# A nanobody against a DUF1488 family protein

The surface covered by this nanobody is a patch of β-strands bordered by loops and helical residues, where aliphatic and aromatic side chains lie among polar and charged groups. It belongs to a DUF1488 family protein from Pseudomonadota. Nothing described here has been made or assayed: all structures and binding effects are computed.

Target sequence: MIEPNQTAFILKVTRPDEAELSGQLVIFYAAITSSEEEALAIVRRAVKADAAVEPTGVRLSQQTASALVLEAGLARAL

Starting nanobody: QVQLQESGGGLVQAGGSLRLSCAASGSILRNELYGWYRQAPGKQREFVAISIFLVTEYAGSVKGRFTISRDNAKNTVYLQMNSLEPEDTAVYYCNVDDAYGEYWGQGTQVTVSA

A model of the two together, with the target as the first chain:
């Protein structure tokens, strides 16, 4: 259950990857929390230190987040 | 690099339908995020729909009426707009966010008359 003051933030994670055409791998993460700043912190703790984490400005509705079985306080790769 | 071209806008009467297309050219990368946004005269650009992998999300004002989809063989993303209302009048923009960066199309005008 997602609390009324929480939102699923979508964050862009970019890390080096020589196997990728661009030399970089991009993975979008969702984090359910009360602020974008906290969402960034959650995702930064979940990924390698050499990865860049940026906000996308996109948020998922609570209905969509529930359908994906997202859990508050956790980061999930989409 | 990715280049985006929107099409399918136009004039339609209220209750009608339009399908917008966003053709992407250039390298196609895994895990890209496609978005549709719109900007009405005198207003800020607003979110309409996104698609990333198996996830889609819509603005509340369009949910149930608009559907985002994509055809990977054609490198094209679509926005099916049904039950159009005059309040949907705006320039619609396609957006892609991937490993090379964030890209925007030039926009396509949608006008819904009463």
């Amino acid at each position: 259950m997602i609390e009324p003051n929480q939102t699923a933030f979508i964050l862009k994670v970019t890390r080096p990857d020589e196997a990728e055409l661009s030399g970089q791998l991009v993975i979008f993460y969702a984090a359910i929390t009360s602020s974008e700043e906290e969402a960034l912190a959650i995702v930064r703790r979940a990924v390698k230190a050499d990865a860049a984490v940026e906000p996308t400005g996109v948020r998922l509705s609570q209905q969509t987040a529930s359908a994906l079985v997202l859990e508050a306080g956790l980061a999930r790769a989409l | 690099q990715v280049q985006l071209q929107e099409s399918g806008g136009g004039l339609v009467q209220a209750g009608g339908s339009l399908r917008l297309s966003c053709a992407a050219s250039g390298s196609i990368l895994r895990n890209e995020l496609y978005g549709w946004y719109r900007q009405a005269p005198g207003k800020q650009r607003e979110f309409v729909a996104i698609s990333i992998f198996l996830v889609t999300e819509y603005a509340g004002s369009v949910k149930g009426r608009f559907t985002i989809s994509r055809d990977n063989a054609k490198n094209t993303v679509y926005l099916q707009m049904n039950s159009l209302e005059p309040e949907d009048t705006a320039v619609y923009y396609c957006n892609v966010d991937d490993a090379y960066g964030e890209y925007w199309g030039q926009g396509t005008q949608v006008t819904v008359s009463a």

Residues are numbered sequentially along each chain, not by an antibody scheme. In the starting model, the nanobody's CDR1 lies near target Val26 and Phe28, CDR2 reaches from Phe28 to Leu60 and Thr64, and CDR3 meets Lys12. Every substitution is in the nanobody, and each variant is compared with its parent, the best design up to that point.

## Ile52Leu, Val55Ala, Asp97Ala and Tyr100Asp

These four substitutions together are predicted to weaken binding greatly, and the variant cannot be placed reliably on the target. In the parent, Ile52 and Val55 of CDR2 rest against target Phe28 and Leu68, respectively. In CDR3, Asp97 forms a salt bridge with target Lys12, and Tyr100 lies against target Ser22. The changes reshape or shorten hydrophobic side chains and remove the bridging charge, but the damage cannot be assigned to any one of them. The starting design remains the parent.

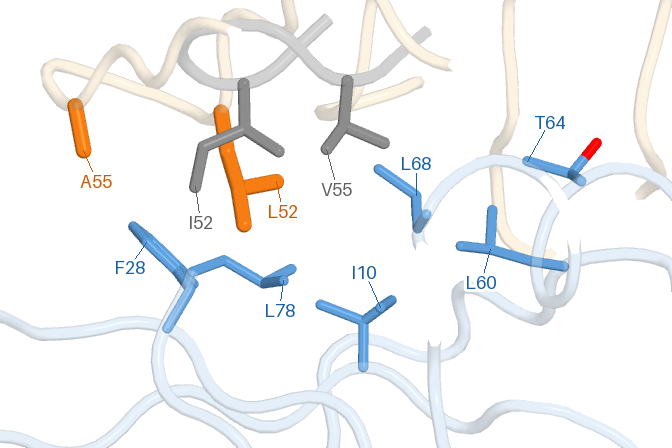
Ile52Leu and Val55Ala near target Phe28, Leu68 and Leu78, with old side chains in gray, new ones in orange and target residues in blue. Dashes in these pictures mark polar contacts in a single prediction; a bond that most other predictions lack is treated as absent in the text.

## Asp98Thr

Computed binding goes up with Asp98Thr in CDR3, and the variant becomes the parent. Both residues hydrogen-bond to target Lys12 through their own backbone, an interaction that needs no particular side chain. Elsewhere, nanobody Leu29 loses contact with target Leu21. The contacts do not explain the gain, although a β-branched threonine may help hold the backbone in a suitable shape.

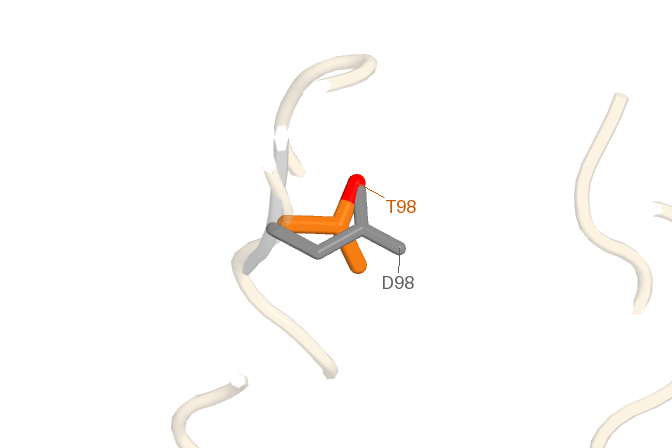
Asp98Thr, with no target residue close enough to be drawn.

## Asn31Gly and Glu57Asp

Pairing Asn31Gly with Glu57Asp leaves predicted binding about level, so the parent stays. In CDR1, Asn31 hydrogen-bonds to the backbone of target Val26, whereas glycine only grazes Phe28. In CDR2, the shorter Asp57 preserves the hydrogen bonds of glutamate to target Ser61 and Thr64. Nanobody Ile52 gains contact with target Ile10 and Leu78, while Val55 loses target Leu60 and Ala99 loses target Val26.

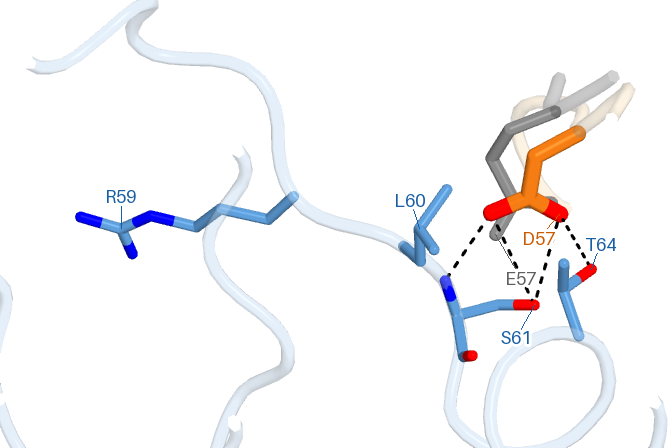
Glu57Asp beside target Arg59, Leu60, Ser61 and Thr64.

## Asn31Gly

On its own, Asn31Gly is inferior by the score and is not kept. The hydrogen bond to the backbone of target Val26 again disappears, and a new contact between nanobody Leu33 and target Thr56 does not make up for it. The asparagine amide seems useful in this parent, where it has a partner. By comparison, Glu57Asp appears to offset this loss in the preceding variant.

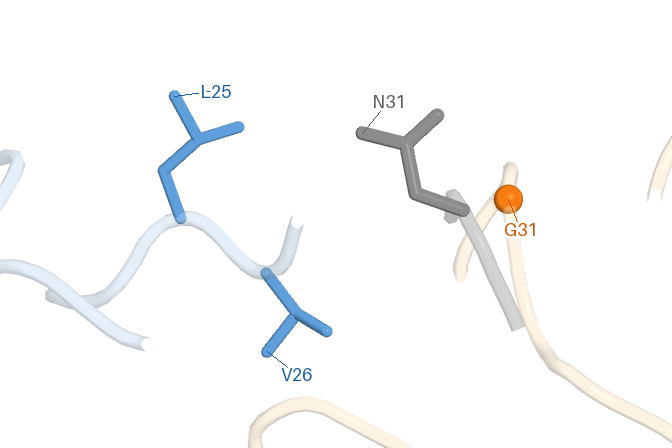
Asn31Gly next to target Leu25 and Val26.

## Leu33Met and Asp97Asn

The variant carrying Leu33Met and Asp97Asn is predicted to bind more tightly and becomes the parent. Leu33 of CDR1 touches target Phe28 and Val58; the longer, more flexible methionine keeps both and also reaches target Thr56. Asn97 replaces the salt bridge to target Lys12 with a hydrogen bond and still lies against Lys12 and Phe28. Nanobody Ile52 also picks up target Leu78.

A neutral amide may be easier to bury beside an aromatic ring than a carboxylate. Neither substitution is isolated, but the salt bridge is evidently dispensable in this combination.

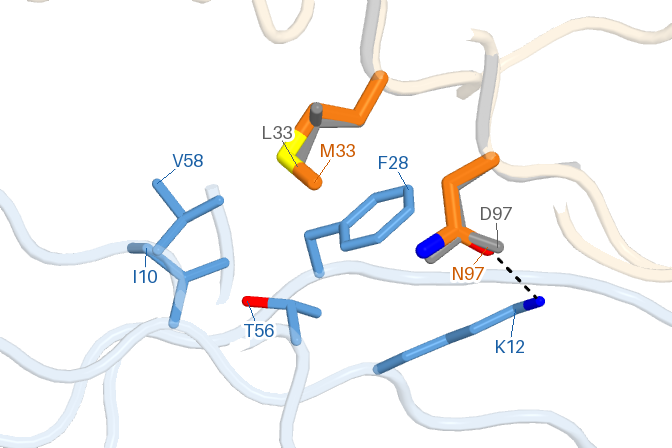
Leu33Met and Asp97Asn among target Ile10, Lys12, Phe28, Thr56 and Val58.

## Asn31Thr and Thr98Gln

The predicted effect of Asn31Thr with Thr98Gln is strongly negative, and no dependable binding arrangement emerges. In the parent, which is retained, Asn31 now only skims target Leu25, Val26 and Phe28, while Thr98 supplies the backbone hydrogen bond to target Lys12. A long glutamine might unsettle that backbone, or a branched threonine might fit poorly in CDR1. This variant cannot distinguish the two possibilities.

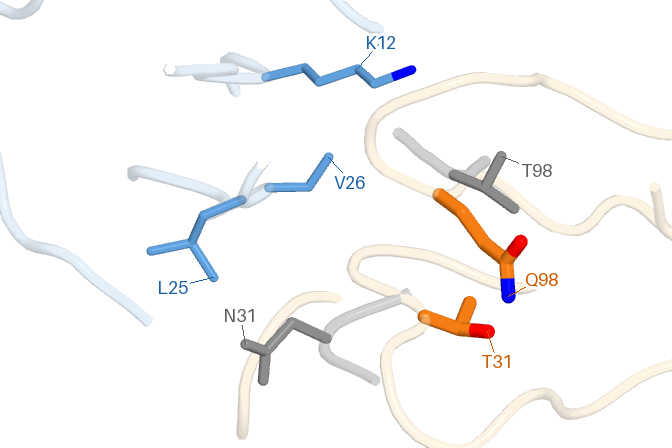
Thr98Gln and Asn31Thr, laid onto the parent's pose, with target Lys12, Leu25 and Val26.

## Thr56Arg and Tyr100Trp

Thr56Arg with Tyr100Trp scores about the same as the parent and is not adopted. At nanobody position 56, in CDR2, arginine makes the same marginal contact with target Thr64 as threonine does. The larger ring of Trp100 adds target Leu21 to the existing contact with Ser22, and nanobody Ala99 gains target Gln24. Covering more of this peripheral loop brings no evident net benefit.

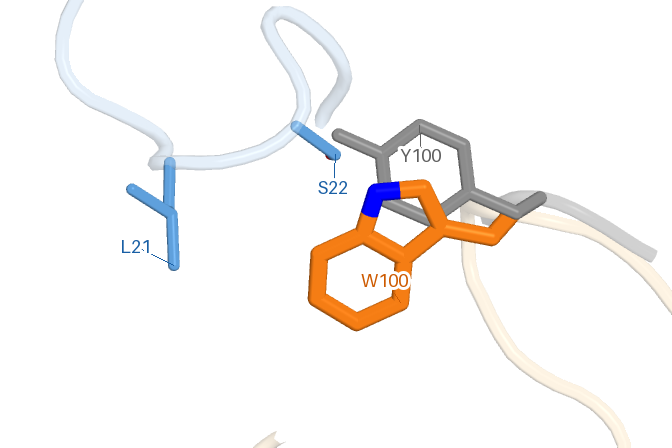
Tyr100Trp beside target Leu21 and Ser22.

## Glu57Asp

Introduced alone, Glu57Asp is superior by the score and is carried forward. Like glutamate, aspartate lies against target Leu60 and Ser61, and it hydrogen-bonds to the backbone of Ser61 and the side chains of Ser61 and Thr64. It also fits more closely against Thr64, although nanobody Val55 loses target Leu60.

A carboxylate is a good acceptor for backbone NH and hydroxyl groups clustered just before and at the start of a helix. Aspartate reaches them with one less rotatable bond, so it probably gives up less freedom on binding.

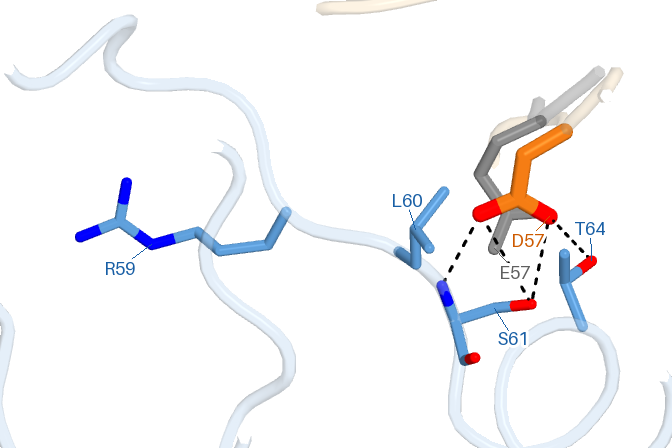
Glu57Asp with target Arg59, Leu60, Ser61 and Thr64.

## Leu29Ser and Tyr100Thr

With Leu29Ser and Tyr100Thr, computed binding goes up, and this variant takes over as parent. Neither leucine nor serine at CDR1 position 29 has a persistent partner on the target. Thr100 only brushes target Ser22, against which the tyrosine rested, while nanobody Ala99 gains target Gln24. The contacts offer little explanation, since the same Ala99 contact accompanies Trp100 without a gain. They do suggest that neither large side chain is needed.

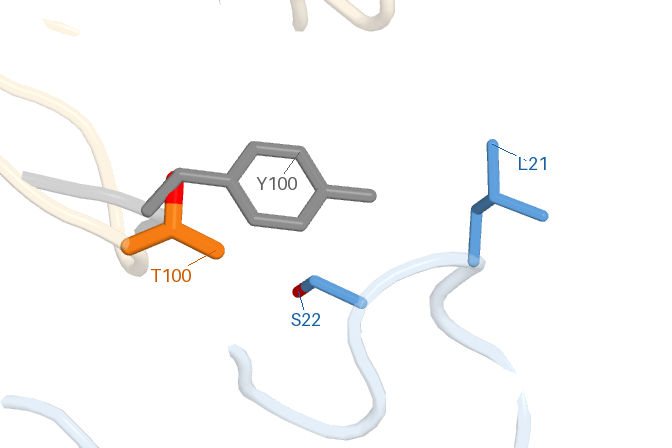
Tyr100Thr near target Leu21 and Ser22.

## Asn31Gly, Glu32Ala, Tyr34Trp and Ile52Val

The predicted effect of these four substitutions is positive, and all pass into the new parent. Asn31, which here touches target Val26 without its former hydrogen bond, gives way to a glycine that only skims Val26 and Phe28. Position 32 grazes the same target residues as either glutamate or alanine, and position 34 makes no lasting contact as either tyrosine or tryptophan. Val52 keeps target Phe28 and Leu78 but no longer reaches Ile10.

Glycine may cost less now that there is no hydrogen bond to lose, and removing a charge near hydrophobic residues may help. No new contact accounts for the gain, and the credit cannot be divided.

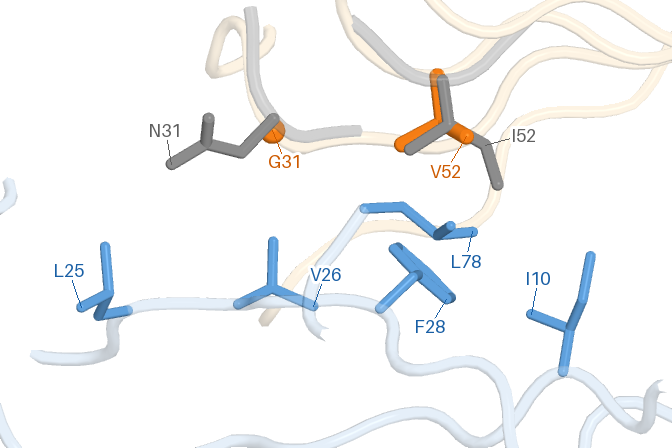
Ile52Val and Asn31Gly with target Ile10, Leu25, Val26, Phe28 and Leu78.

## Ile28Val and Leu54Ala

Predicted binding is essentially unchanged by Ile28Val with Leu54Ala, and the parent stands. Neither position 28 in CDR1 nor position 54 in CDR2 engages the target consistently, before or after, so trimming these side chains removes nothing from the interface.

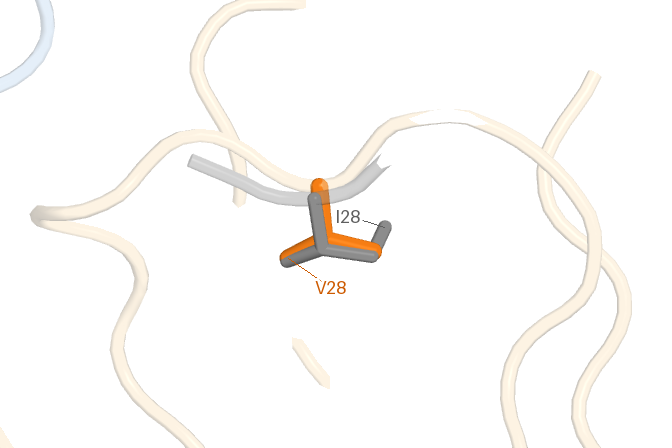
Ile28Val, with no target residue within drawing range.

## Phe53Gly

Phe53Gly has a neutral predicted effect and is not retained. This CDR2 position makes only glancing contact with target Leu78, with or without the ring, which suggests that the phenylalanine contributes little. A salt bridge appears between nanobody Arg30 and target Glu20, with no net gain.

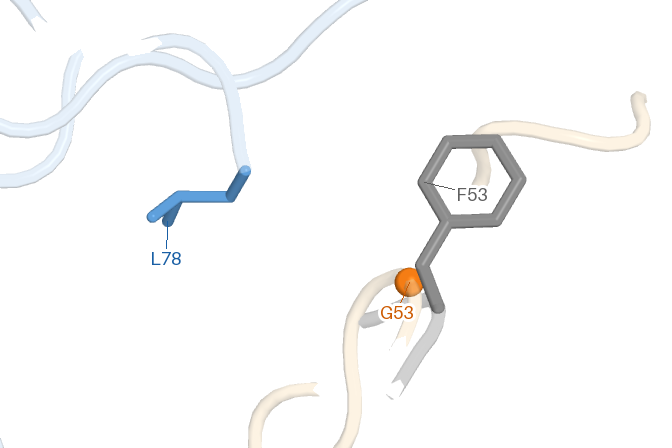
Phe53Gly near target Leu78.

## Ile28Val and Arg30Ala

Combining Ile28Val with Arg30Ala makes no appreciable difference to the score, so the parent is kept. Neither CDR1 position has a stable target contact in either design. Arg30 pairs with target Glu20 in the starting model, but that bridge comes and goes, and it appears to add little here.

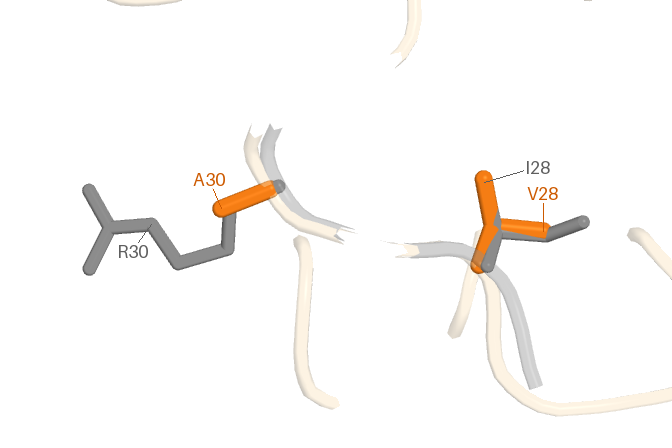
Ile28Val and Arg30Ala, with no target residue near enough to be shown.

## Met33Val, Asp57Met, Thr98Gln and Ala99Thr

Computed binding falls steeply with this set of four, which yields no trustworthy model of the complex and is discarded. In the parent, Met33 spans target Ile10, Phe28, Thr56 and Val58, a reach that valine lacks. Methionine at 57 cannot reproduce the hydrogen bonds of aspartate to target Ser61 and Thr64. Thr98 bonds to target Lys12, and Ala99 sits against target Gln24 and Val26. Any of these sites could be responsible, though Thr98Gln also occurs in an earlier variant with a large loss.

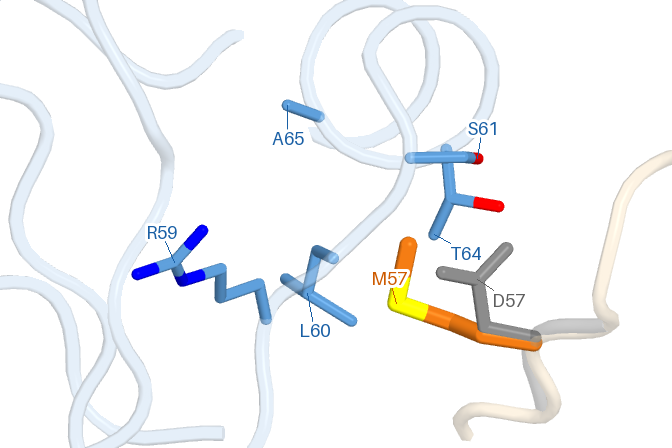
Asp57Met, superimposed on the parent's pose, with target Arg59 through Ala65.

## Ser29Glu, Val55Met, Asn97Arg and Ala99Ile

This fourfold variant is predicted to bind more weakly, and the parent is unchanged. Glu29 loses the faint contacts of serine with target Glu20 and Val26. Met55 lies against target Leu60 and Thr64, whereas valine meets Leu68 and Leu78. Arg97 keeps target Phe28 but abandons Lys12 and hydrogen-bonds to the backbone of target Thr56. Ile99 adds target Leu25 to Gln24 and Val26.

Repulsion between arginine and lysine and the loss of valine's hydrophobic partners are plausible causes, though neither is tested alone.

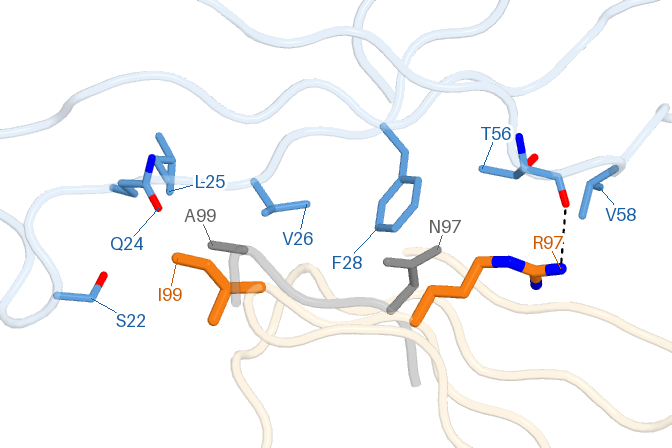
Ala99Ile and Asn97Arg with target Gln24, Leu25, Val26, Phe28 and Thr56.

## Ala32Pro and Ile50Leu

Ala32Pro with Ile50Leu is comparable to the parent by the score and does not replace it. Proline still grazes target Phe28 but no longer Val26. In CDR2, Leu50 touches target Leu60 in place of Val58, exchanging one aliphatic partner for another. Nanobody Ser29 gains a hydrogen bond to target Ser22 and the Arg30 bridge to target Glu20 returns, again without overall benefit.

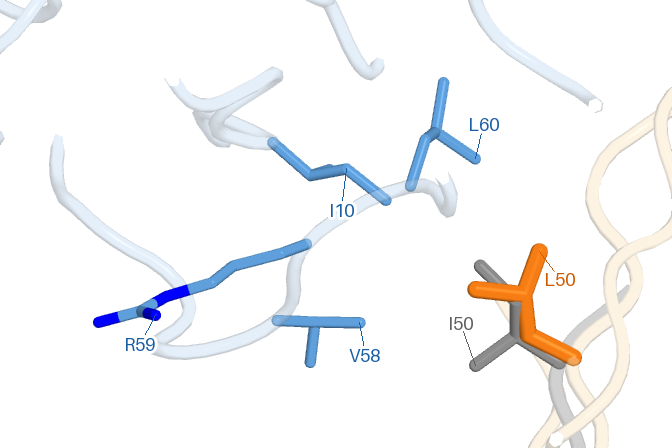
Ile50Leu among target Ile10, Val58, Arg59 and Leu60.

## Ile50Met, Asp57Ile, Thr98Leu and Ala99Trp

These substitutions make a variant that is far inferior by the score, has no reliable placement on the target and is dropped. In the parent, Ile50 rests on target Val58, Asp57 bonds to Ser61 and Thr64, Thr98 bonds to Lys12, and Ala99 fits against Gln24 and Val26. Isoleucine at 57 offers no side-chain acceptor, and leucine and tryptophan may crowd CDR3. Their separate effects are unknown.

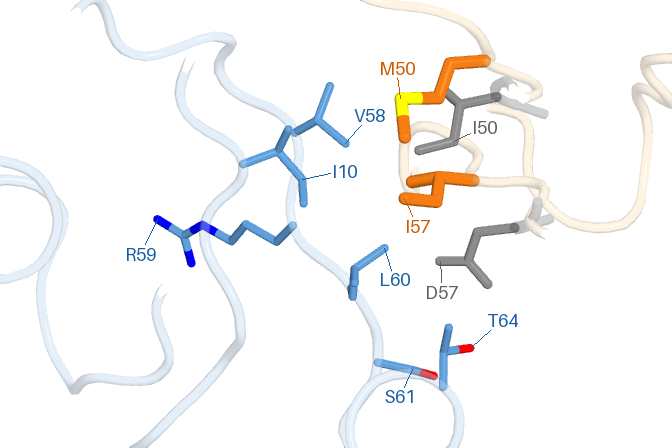
Asp57Ile and Ile50Met, with target Ile10, Val58, Leu60, Ser61 and Thr64.

## The final design and what the target favors

The best design is the parent established by Asn31Gly, Glu32Ala, Tyr34Trp and Ile52Val, which also carries Leu29Ser, Leu33Met, Glu57Asp, Asp97Asn, Asp98Thr and Tyr100Thr. It is predicted to bind far more tightly than the starting nanobody, and its interface is modelled with confidence.

Final sequence: QVQLQESGGGLVQAGGSLRLSCAASGSISRGAMWGWYRQAPGKQREFVAISVFLVTDYAGSVKGRFTISRDNAKNTVYLQMNSLEPEDTAVYYCNVNTATGEYWGQGTQVTVSA

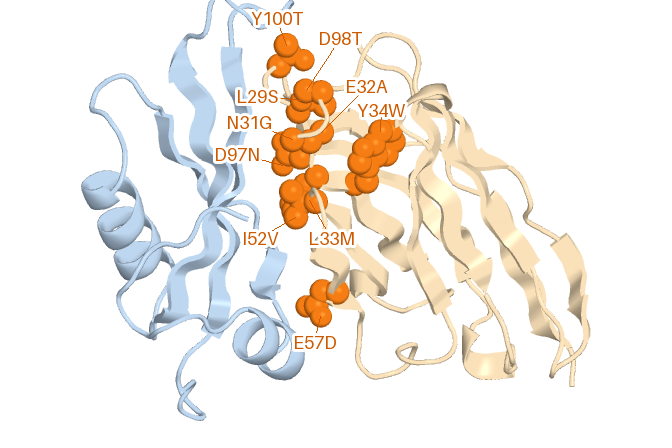
The final complex, with the target in pale blue, the nanobody in pale orange and side chains that differ from the start as orange spheres.

The predictions favor moderately sized hydrophobic side chains across the center of the site. Nanobody Met33 covers target Ile10, Phe28, Thr56 and Val58, while Ile50, Val52 and Val55 between them cover Val58, Phe28, Leu68 and Leu78. Polar anchors accompany this patch: a short carboxylate at 57 for target Ser61 and Thr64, and Asn97 and the backbone of Thr98 for target Lys12. A small Ala99 suffices against target Gln24 and Val26. Of these preferences, only Asp57 and Thr98 rest on single substitutions.

The predictions argue against hydrophobic residues at 57, longer side chains at 98 and a positive charge at 97, although each appears only alongside other changes. Removing Asn31 is unfavorable while it holds a hydrogen bond. Bulk at nanobody positions 29, 53, 54 and 100, and salt bridges to target Glu20, bring little predicted return.